Mutating a nanobody against a HicB-like antitoxin domain

A histidine on a strand of the target lay in the middle of the binding site, between an acidic patch and a largely hydrophobic helix face. The target was a HicB-like antitoxin of toxin-antitoxin system domain-containing protein, and the binder was a 122-residue nanobody. All structures and outcomes here were computed, and none was measured in an assay.

Target sequence: MMFDIILEKEEDGYWSVHCPALKGCHSQGSSKEEAIENMKEAIELYLEVAHEKAMTLTNSQSGLSLVTIAV

Starting nanobody: QVQLQESGGGLVQAGGSLRLSCAASGTTSSIVLRGWYRQAPGKERELVAGIYRGGSTYYADSVKGRFTISRDNAKNTVYLQMNSLKPEDTAVYYCAVGLRSKPYFFEDDYYWGQGTQVTVSS

The predicted pose of the binder on its target:
Amino acid sequence: MMFDIILEKEEDGYWSVHCPALKGCHSQGSSKEEAIENMKEAIELYLEVAHEKAMTLTNSQSGLSLVTIAV
Amino acid sequence: QVQLQESGGGLVQAGGSLRLSCAASGTTSSIVLRGWYRQAPGKERELVAGIYRGGSTYYADSVKGRFTISRDNAKNTVYLQMNSLKPEDTAVYYCAVGLRSKPYFFEDDYYWGQGTQVTVSS
Repeated sequence: MMFDIILEKEEDGYWSVHCPALKGCHSQGSSKEEAIENMKEAIELYLEVAHEKAMTLTNSQSGLSLVTIAV
Repeated sequence: QVQLQESGGGLVQAGGSLRLSCAASGTTSSIVLRGWYRQAPGKERELVAGIYRGGSTYYADSVKGRFTISRDNAKNTVYLQMNSLKPEDTAVYYCAVGLRSKPYFFEDDYYWGQGTQVTVSS
């Protein structure tokens, strides 16, 4: 699974990162490489939480099904 | 600490425009993200728009092309220009900021304003 990420170097030399497909998912780092590694961890956690929320929703309402697909 | 003061909400007819403002004060040097969220009655709070410290922006699909986020760094203020308003845009709009305090952060790490009501009548 591939994610596009957008990096921006700030005036103080720090790097800010966000993932356009995952709104609200942000990372930063003192180097480009560090910011990317932090974003990988952020993406994994973001998706884990999103899955847990989907499970909660489908468990609390009849007529809903959770299906996971690989793309 | 960061304090947020929202303004610019109100009542407007469908098709009209409003401009929201959010002024930040306190220890603002660590702010890396400013944004707007909204919450309609009976619904969860949802992202509307955000702007990073470096200037890049992002929008919810439901508002793209109609809303524009911008900022004035000298005033520590972020704006949301809302055009072509629809009744479904009716909500309390919240200003939010993300701080550079962790290697990464999510919405539950934000500082939030008190909210300003926007009501769009048909």

Residues are numbered sequentially along each chain, not by an antibody scheme. The central histidine, target His26, met the binder's Leu33 in CDR1, Tyr52 in CDR2 and Phe105 in CDR3. Binder Arg53 and Arg100 faced the acidic patch at target Glu10 and Asp12, while binder Tyr104 and Phe106 lay against the helix. Each step mutated the working design, the best binder up to that point, and was compared with it.

1. With Lys102 mutated to Gly and Phe106 to Pro in CDR3, predicted recognition of the target deteriorated sharply. The backbone of Lys102 had hydrogen-bonded to target Gln28, and Phe106 had packed against target Cys25, Ala42, Leu45 and Tyr46. The variant could not be placed reliably. Proline removes both an aromatic ring and a backbone NH, a plausible cause, although the mutations were not separated. The pair was discarded.

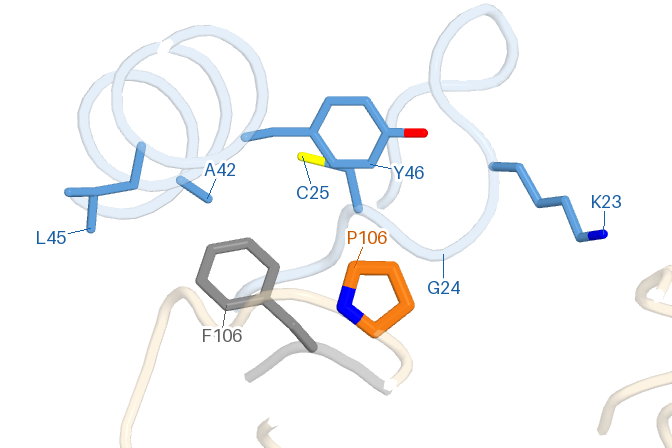
Phe106 to Pro near target Cys25, Ala42, Leu45 and Tyr46, with the old side chain gray, the new one orange and target residues blue. The close-ups each come from a single predicted structure, whose polar contacts are dashed; the discussion ignores those that don't recur across predictions.

2. Our model estimated that Arg53 to Lys with Ser56 to Tyr, both in CDR2, boosted binding. Lys53 kept the packing and salt bridge with target Glu10. Ser56 had only grazed target His18, whereas Tyr56 packed against it and target Ile6. The added ring may have outweighed the loss of binder Gly54's backbone hydrogen bond to target Glu8, but neither mutation could be credited alone. Both entered the working design.

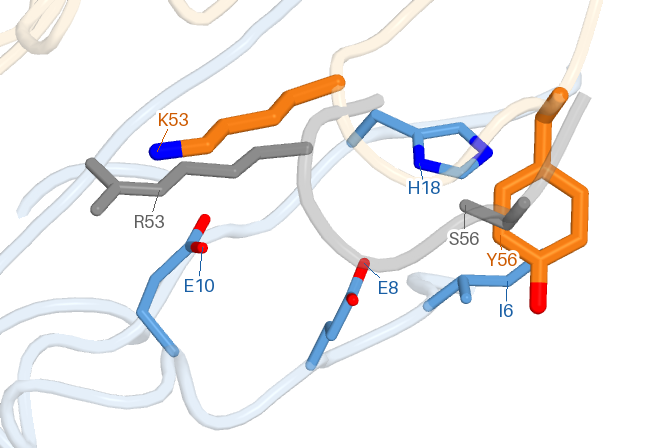
Arg53 to Lys and Ser56 to Tyr beside target Ile6, Glu8, Glu10 and His18.

3. When it came to Leu33 to Asn in CDR1 with Pro103 to Ser in CDR3, predicted binding got much worse. In the working design, Leu33 rested on target Gly24, while Pro103 paired its backbone with target Gln28 and packed against target Asn38. No dependable binding geometry emerged for the variant. A more polar surface, a looser loop or both could have been responsible. Neither mutation was kept.

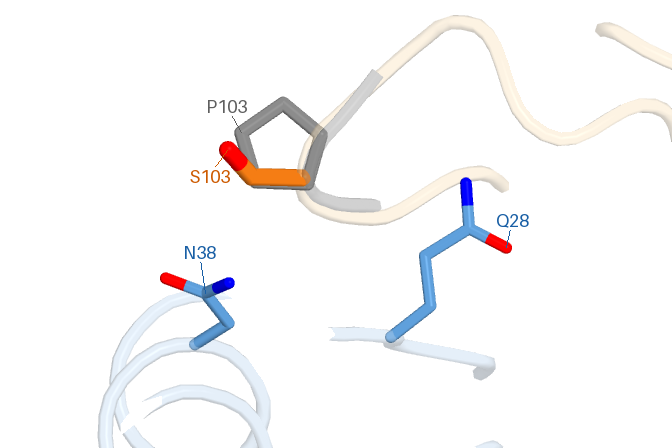
Pro103 to Ser beside target Gln28 and Asn38.

4. The variant with Tyr56 to Ser and Tyr104 to Pro was assessed next, and its predicted binding was far weaker than the working design's. Tyr56 had covered target Ile6 and His18. Tyr104 had packed against target Ser27, Asn38, Glu41 and Ala42 and hydrogen-bonded to Glu41. The model could not settle on a placement. Since the starting nanobody had docked with Ser56, suspicion fell mainly on Pro104. Both tyrosines stayed.

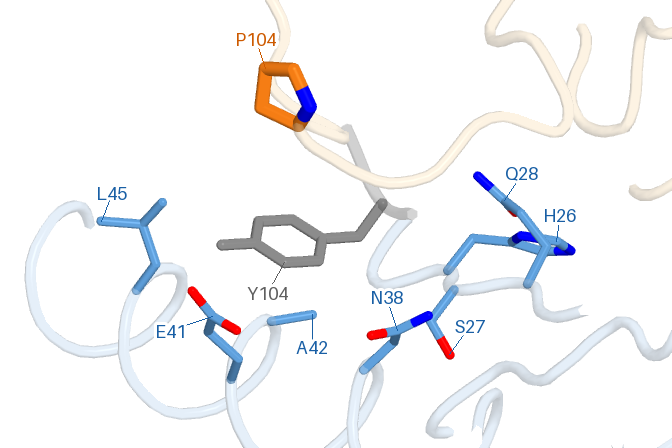
Tyr104 to Pro, with the variant laid onto the earlier design's pose, near target Ser27, Asn38, Glu41, Ala42 and Leu45.

5. If Lys53 was changed to Arg and CDR3's Tyr110 to Phe, the binder was predicted to bind worse. Arg53 packed against target Glu10 but lacked the lysine's salt bridge. Position 110 went from brushing target Gly24 to brushing target His26. Elsewhere, binder Tyr52 gained a hydrogen bond to the backbone of target Val17, and binder Tyr58 settled against target His18 and His26. The missing salt bridge may have outweighed these gains, and the pair was dropped.

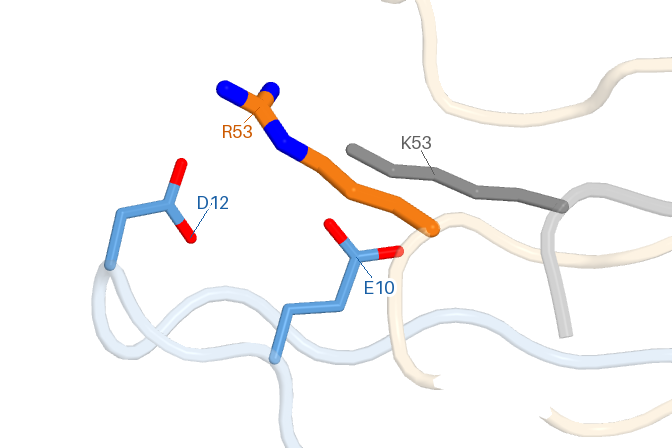
Lys53 to Arg beside target Glu10 and Asp12.

6. It seemed that Lys53 to Arg with Lys102 to Gly was favorable to predicted binding. This time Arg53 bridged to both target Glu10 and Asp12, as its broad guanidinium group allows. Gly102 kept the hydrogen bond to target Gln28, which needed only backbone. Binder Tyr58 replaced Tyr56 against target His18, and binder Tyr104 left target Asn38. Given step 5, arginine alone could not be credited. Both mutations were carried forward, and the tolerance of Gly102 pointed to Pro106 as the likelier problem in step 1.

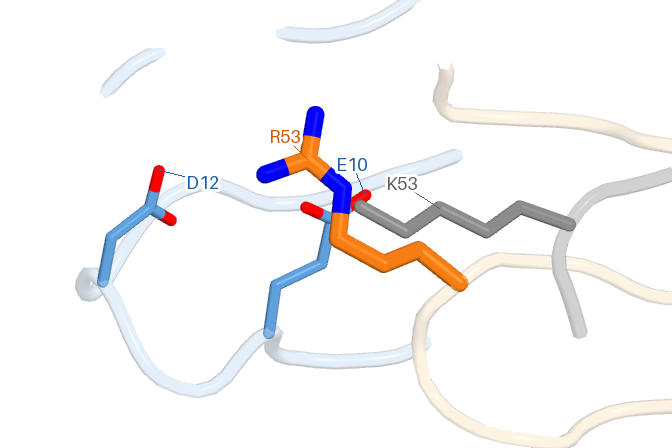
Lys53 to Arg shown with target Glu10 and Asp12.

7. Once Phe106 was mutated to Ile, modelled recognition deteriorated. Isoleucine kept target Leu45 and Tyr46 and reached target Val49, but lost target Cys25 and Ala42. Contacts shifted elsewhere too, with binder Tyr52 losing its packing on target Ser16 and its hydrogen bond to target His18. Hydrophobicity alone appeared insufficient, probably because the branched side chain could not span strand and helix as the ring had. Phe106 was retained.

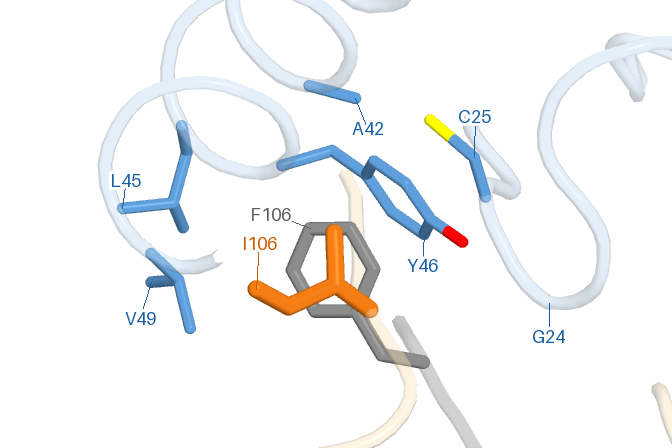
Phe106 to Ile among target Cys25, Ala42, Leu45, Tyr46 and Val49.

8. Our model estimated that Val32 to Ile in CDR1 left binding essentially unchanged. Valine had skimmed target Glu10, and isoleucine skimmed both Glu10 and Ser16, suggesting a peripheral position with room for another carbon. Binder Tyr56 regained target His18, while binder Arg100's salt bridge to Glu10 and hydrogen bonds from binder Tyr52 and Tyr56 disappeared without evident cost. The working design kept Val32.

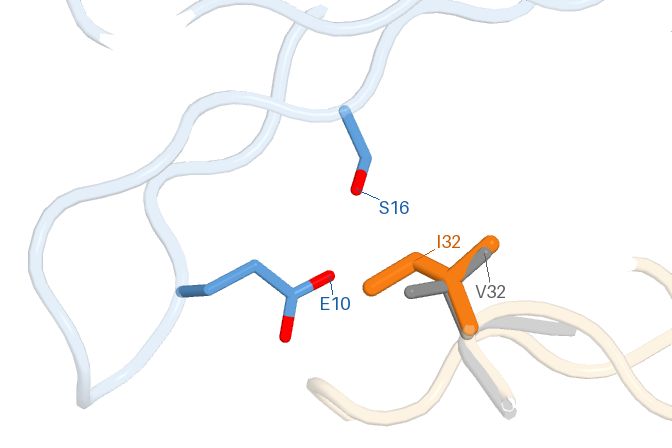
Val32 to Ile near target Glu10 and Ser16.

9. As for Tyr56 to Phe, predicted binding got worse. Phe56 still packed against target Ile6 and added target His18, but the position's backbone hydrogen bond to target Glu8 was gone. Binder Tyr58 also left His18, and binder Tyr52 traded target Ser16 for His26. Removing the hydroxyl may have reseated CDR2, although the same backbone bond had vanished harmlessly in step 8, so the contacts gave an incomplete explanation. Tyr56 stayed.

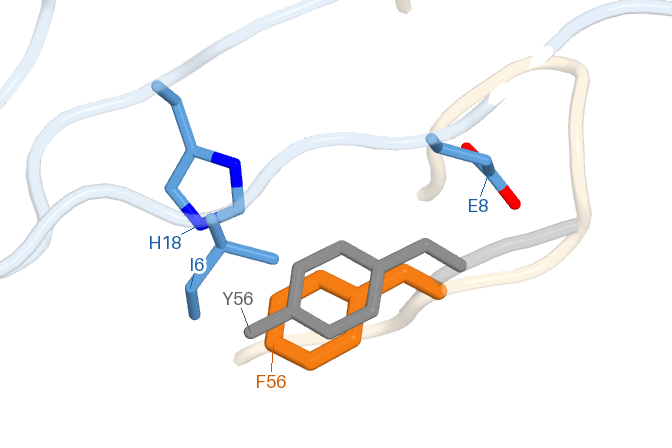
Tyr56 to Phe beside target Ile6, Glu8 and His18.

10. For the variant carrying Tyr56 to Leu and Tyr104 to Glu, computed binding was far weaker than the working design's. Tyr56 had engaged target Ile6 and Glu8, and Tyr104 had lain on target Ser27, Glu41, Ala42 and Leu45. The variant had no trustworthy docked arrangement. A carboxylate would probably be unwelcome beside Glu41 and the nonpolar helix surface, though Leu56 may also have contributed. Both were rejected.

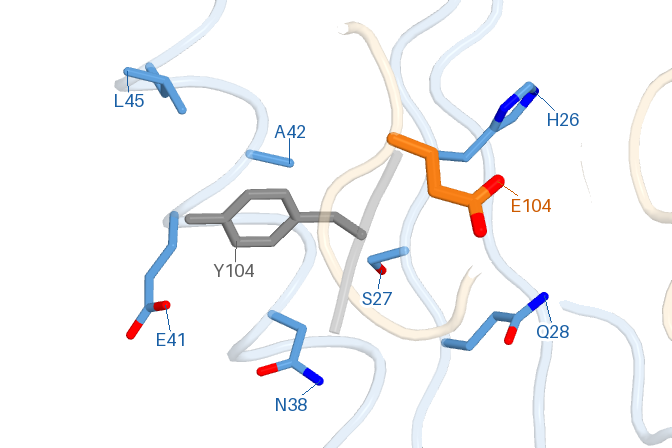
Tyr104 to Glu near target Ser27, Glu41, Ala42 and Leu45.

11. If Tyr56 became Ile and Tyr104 became Ser, the binder was expected to bind much worse. Its position on the target was again uncertain, so the tyrosines' contacts with the target's Ile6 strand and helix had no identifiable replacements. Serine is uncharged, which suggested that losing the rings could be damaging even without charge repulsion. The working design was unchanged.

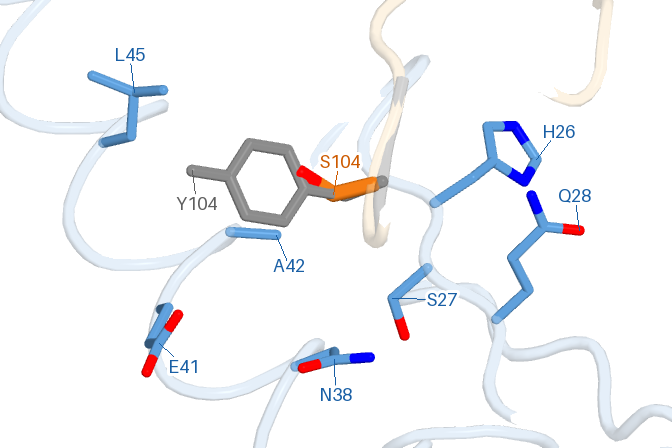
Tyr104 to Ser near target Ser27, Glu41, Ala42 and Leu45.

12. In the model, Tyr58 to Glu in CDR2 with Tyr104 to His appeared unfavorable to binding. Glu58 made only glancing contact with target His18, where the tyrosine had packed, and binder Tyr56 moved in. His104 held target Ser27, Glu41 and Ala42 but fell short of Leu45. The complex survived, so a smaller ring may have partly substituted at 104, although Tyr56 was also intact this time. Neither mutation was adopted.

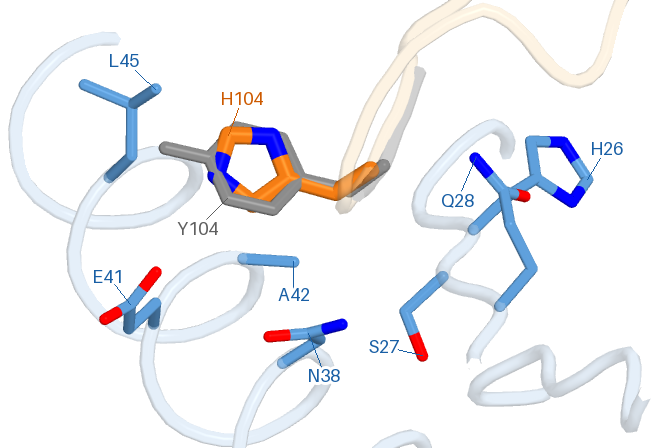
Tyr104 to His beside target Ser27, Glu41, Ala42 and Leu45.

13. With Tyr110 mutated to Phe on its own, predicted recognition continued about unaltered. Tyr110 had packed against target His26 and hydrogen-bonded to it, whereas Phe110 only brushed it. Meanwhile binder Tyr56 packed on target His18 and took over the hydrogen bond to it from binder Tyr52. The hydroxyl at 110 seemed dispensable in this background, but removing it offered no advantage, so Tyr110 remained.

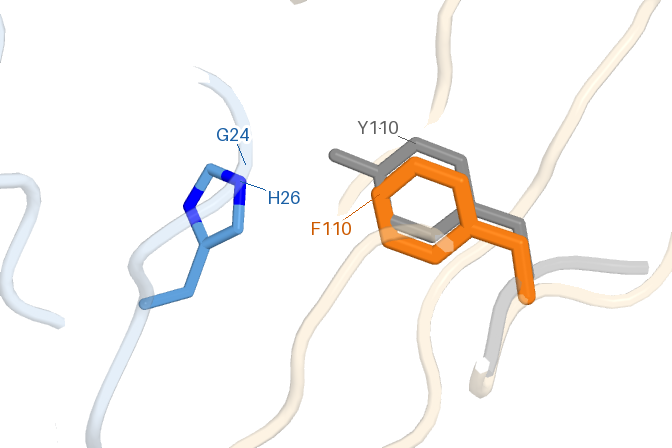
Tyr110 to Phe near target Gly24 and His26.

14. Our model estimated that Tyr52 to Leu with Tyr56 to Lys greatly diminished binding. Tyr52 had packed against target Ser16 and His18 and hydrogen-bonded to target His18 and His26. Leu52 merely grazed target Glu8 and Ser16, and Lys56 gave up target Ile6 and its backbone bond for a faint contact with Glu8. Binder Arg53 lost its salt bridge to target Glu10, while binder Asp108 gained one to the target's Lys53. CDR2 had apparently loosened without its two rings, and the pair was discarded.

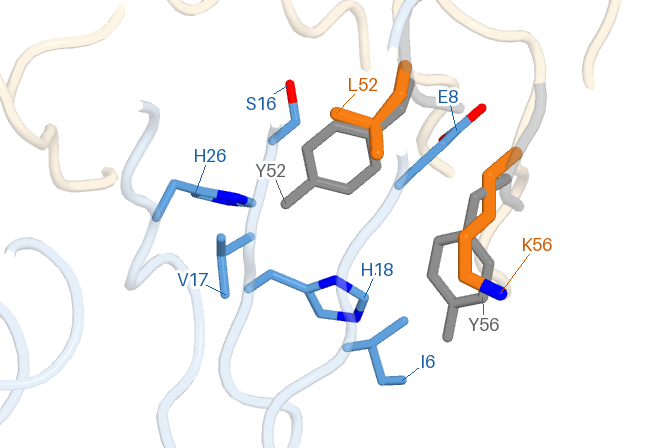
Tyr52 to Leu and Tyr56 to Lys facing target Ile6, Glu8, Ser16, His18 and His26.

15. When it came to Gly55 to Asn in CDR2, predicted binding got much better. Both residues hydrogen-bonded through their backbone to target Glu8. The difference lay at binder Tyr52, which gained packing against target Val17 and His26 and exchanged its earlier hydrogen bond to target His18 for one to that residue's backbone. Asparagine accommodates turn conformations often occupied by glycine while being less flexible, so it may have steadied the loop. Asn55 joined the working design.

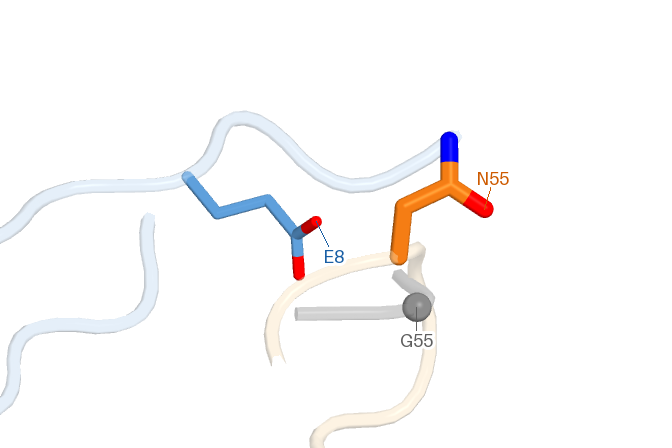
Gly55 to Asn beside target Glu8.

16. The variant with Leu99 to Val and Pro103 to Leu, both in CDR3, had far weaker predicted binding than the working design. Val99 lost leucine's light touch on target Gln28. Leu103 preserved proline's contacts with target Gln28 and Asn38, and binder Tyr104 gained a hydrogen bond to target Glu41. In CDR2, however, Tyr52 lost packing on target Val17, and both Tyr52 and Tyr56 lost hydrogen bonds to target His18. The local contacts did not explain so large a drop, though altered loop shape might. Neither mutation was kept.

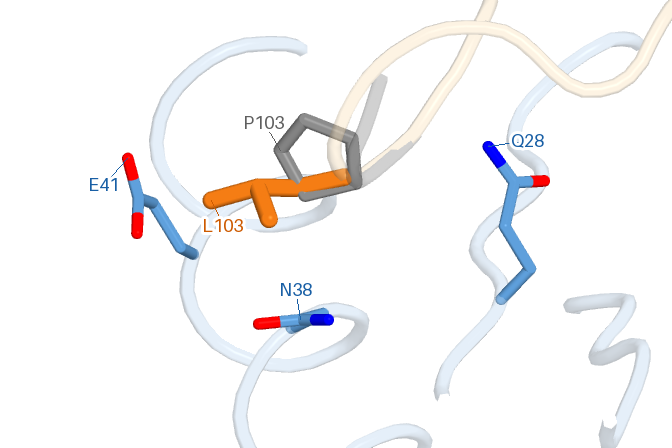
Pro103 to Leu near target Gln28, Asn38 and Glu41.

17. If Tyr58 was changed to Val and Tyr110 to Phe, the binder was predicted to bind far worse. Val58 made no lasting target contact where tyrosine had packed against target His18. Phe110 still packed on target His26 but could not hydrogen-bond to it, and binder Tyr52 came away from target Ser16 and Val17. Because Phe110 had been neutral in step 13, Val58 was the likelier cause, although the background had since changed. Both were rejected.

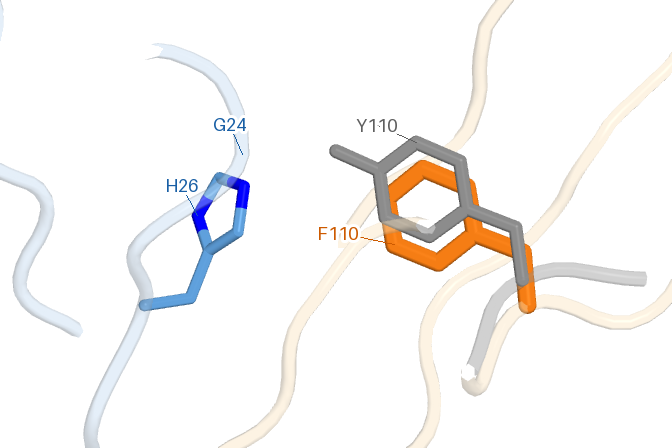
Tyr110 to Phe shown with target Gly24 and His26.

The best design overall was the one from step 15. It differed from the start by Gly55 to Asn, Ser56 to Tyr and Lys102 to Gly, position 53 having returned to arginine. Its interface was modelled with confidence, and its predicted binding was far stronger than the starting nanobody's.

Final nanobody: QVQLQESGGGLVQAGGSLRLSCAASGTTSSIVLRGWYRQAPGKERELVAGIYRGNYTYYADSVKGRFTISRDNAKNTVYLQMNSLKPEDTAVYYCAVGLRSGPYFFEDDYYWGQGTQVTVSS

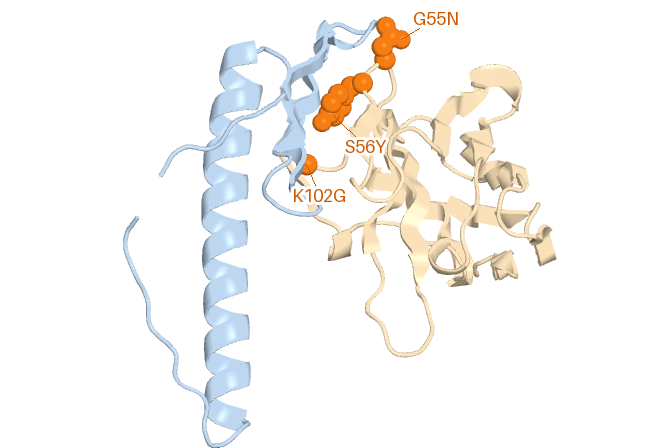
The whole final complex, with the target pale blue, the binder pale orange and side chains that differ from the start as orange spheres.

Against this target, the predictions favored aromatic cover on two surfaces. On the strands, binder Tyr52, Tyr56 and Tyr58 surrounded target His18, with Tyr52 extending to His26 and Tyr56 to Ile6. Asparagine was preferred to glycine at binder position 55, probably for loop shape. On the helix, the favored residues were binder Tyr104 against target Glu41, Ala42 and Leu45, and binder Phe106 between target Cys25 and Tyr46.

Between these surfaces, binder Pro103 and Phe105 paired their backbones with target Gln28 and His26, and position 102 managed without a side chain. The better designs kept positive charge at binder positions 53 and 100, facing target Glu10 and Asp12, although arginine and lysine were never compared alone. Ile32 and Phe110 were each tolerated as single mutations in the binder.

The predictions argued against Phe at binder position 56 and Ile at 106, each tested alone. With less certainty, because the mutations came in pairs, they also argued against replacing Pro103, putting proline at 104 or 106, and exchanging the tyrosines at 52, 56, 58 or 104 for smaller or charged side chains.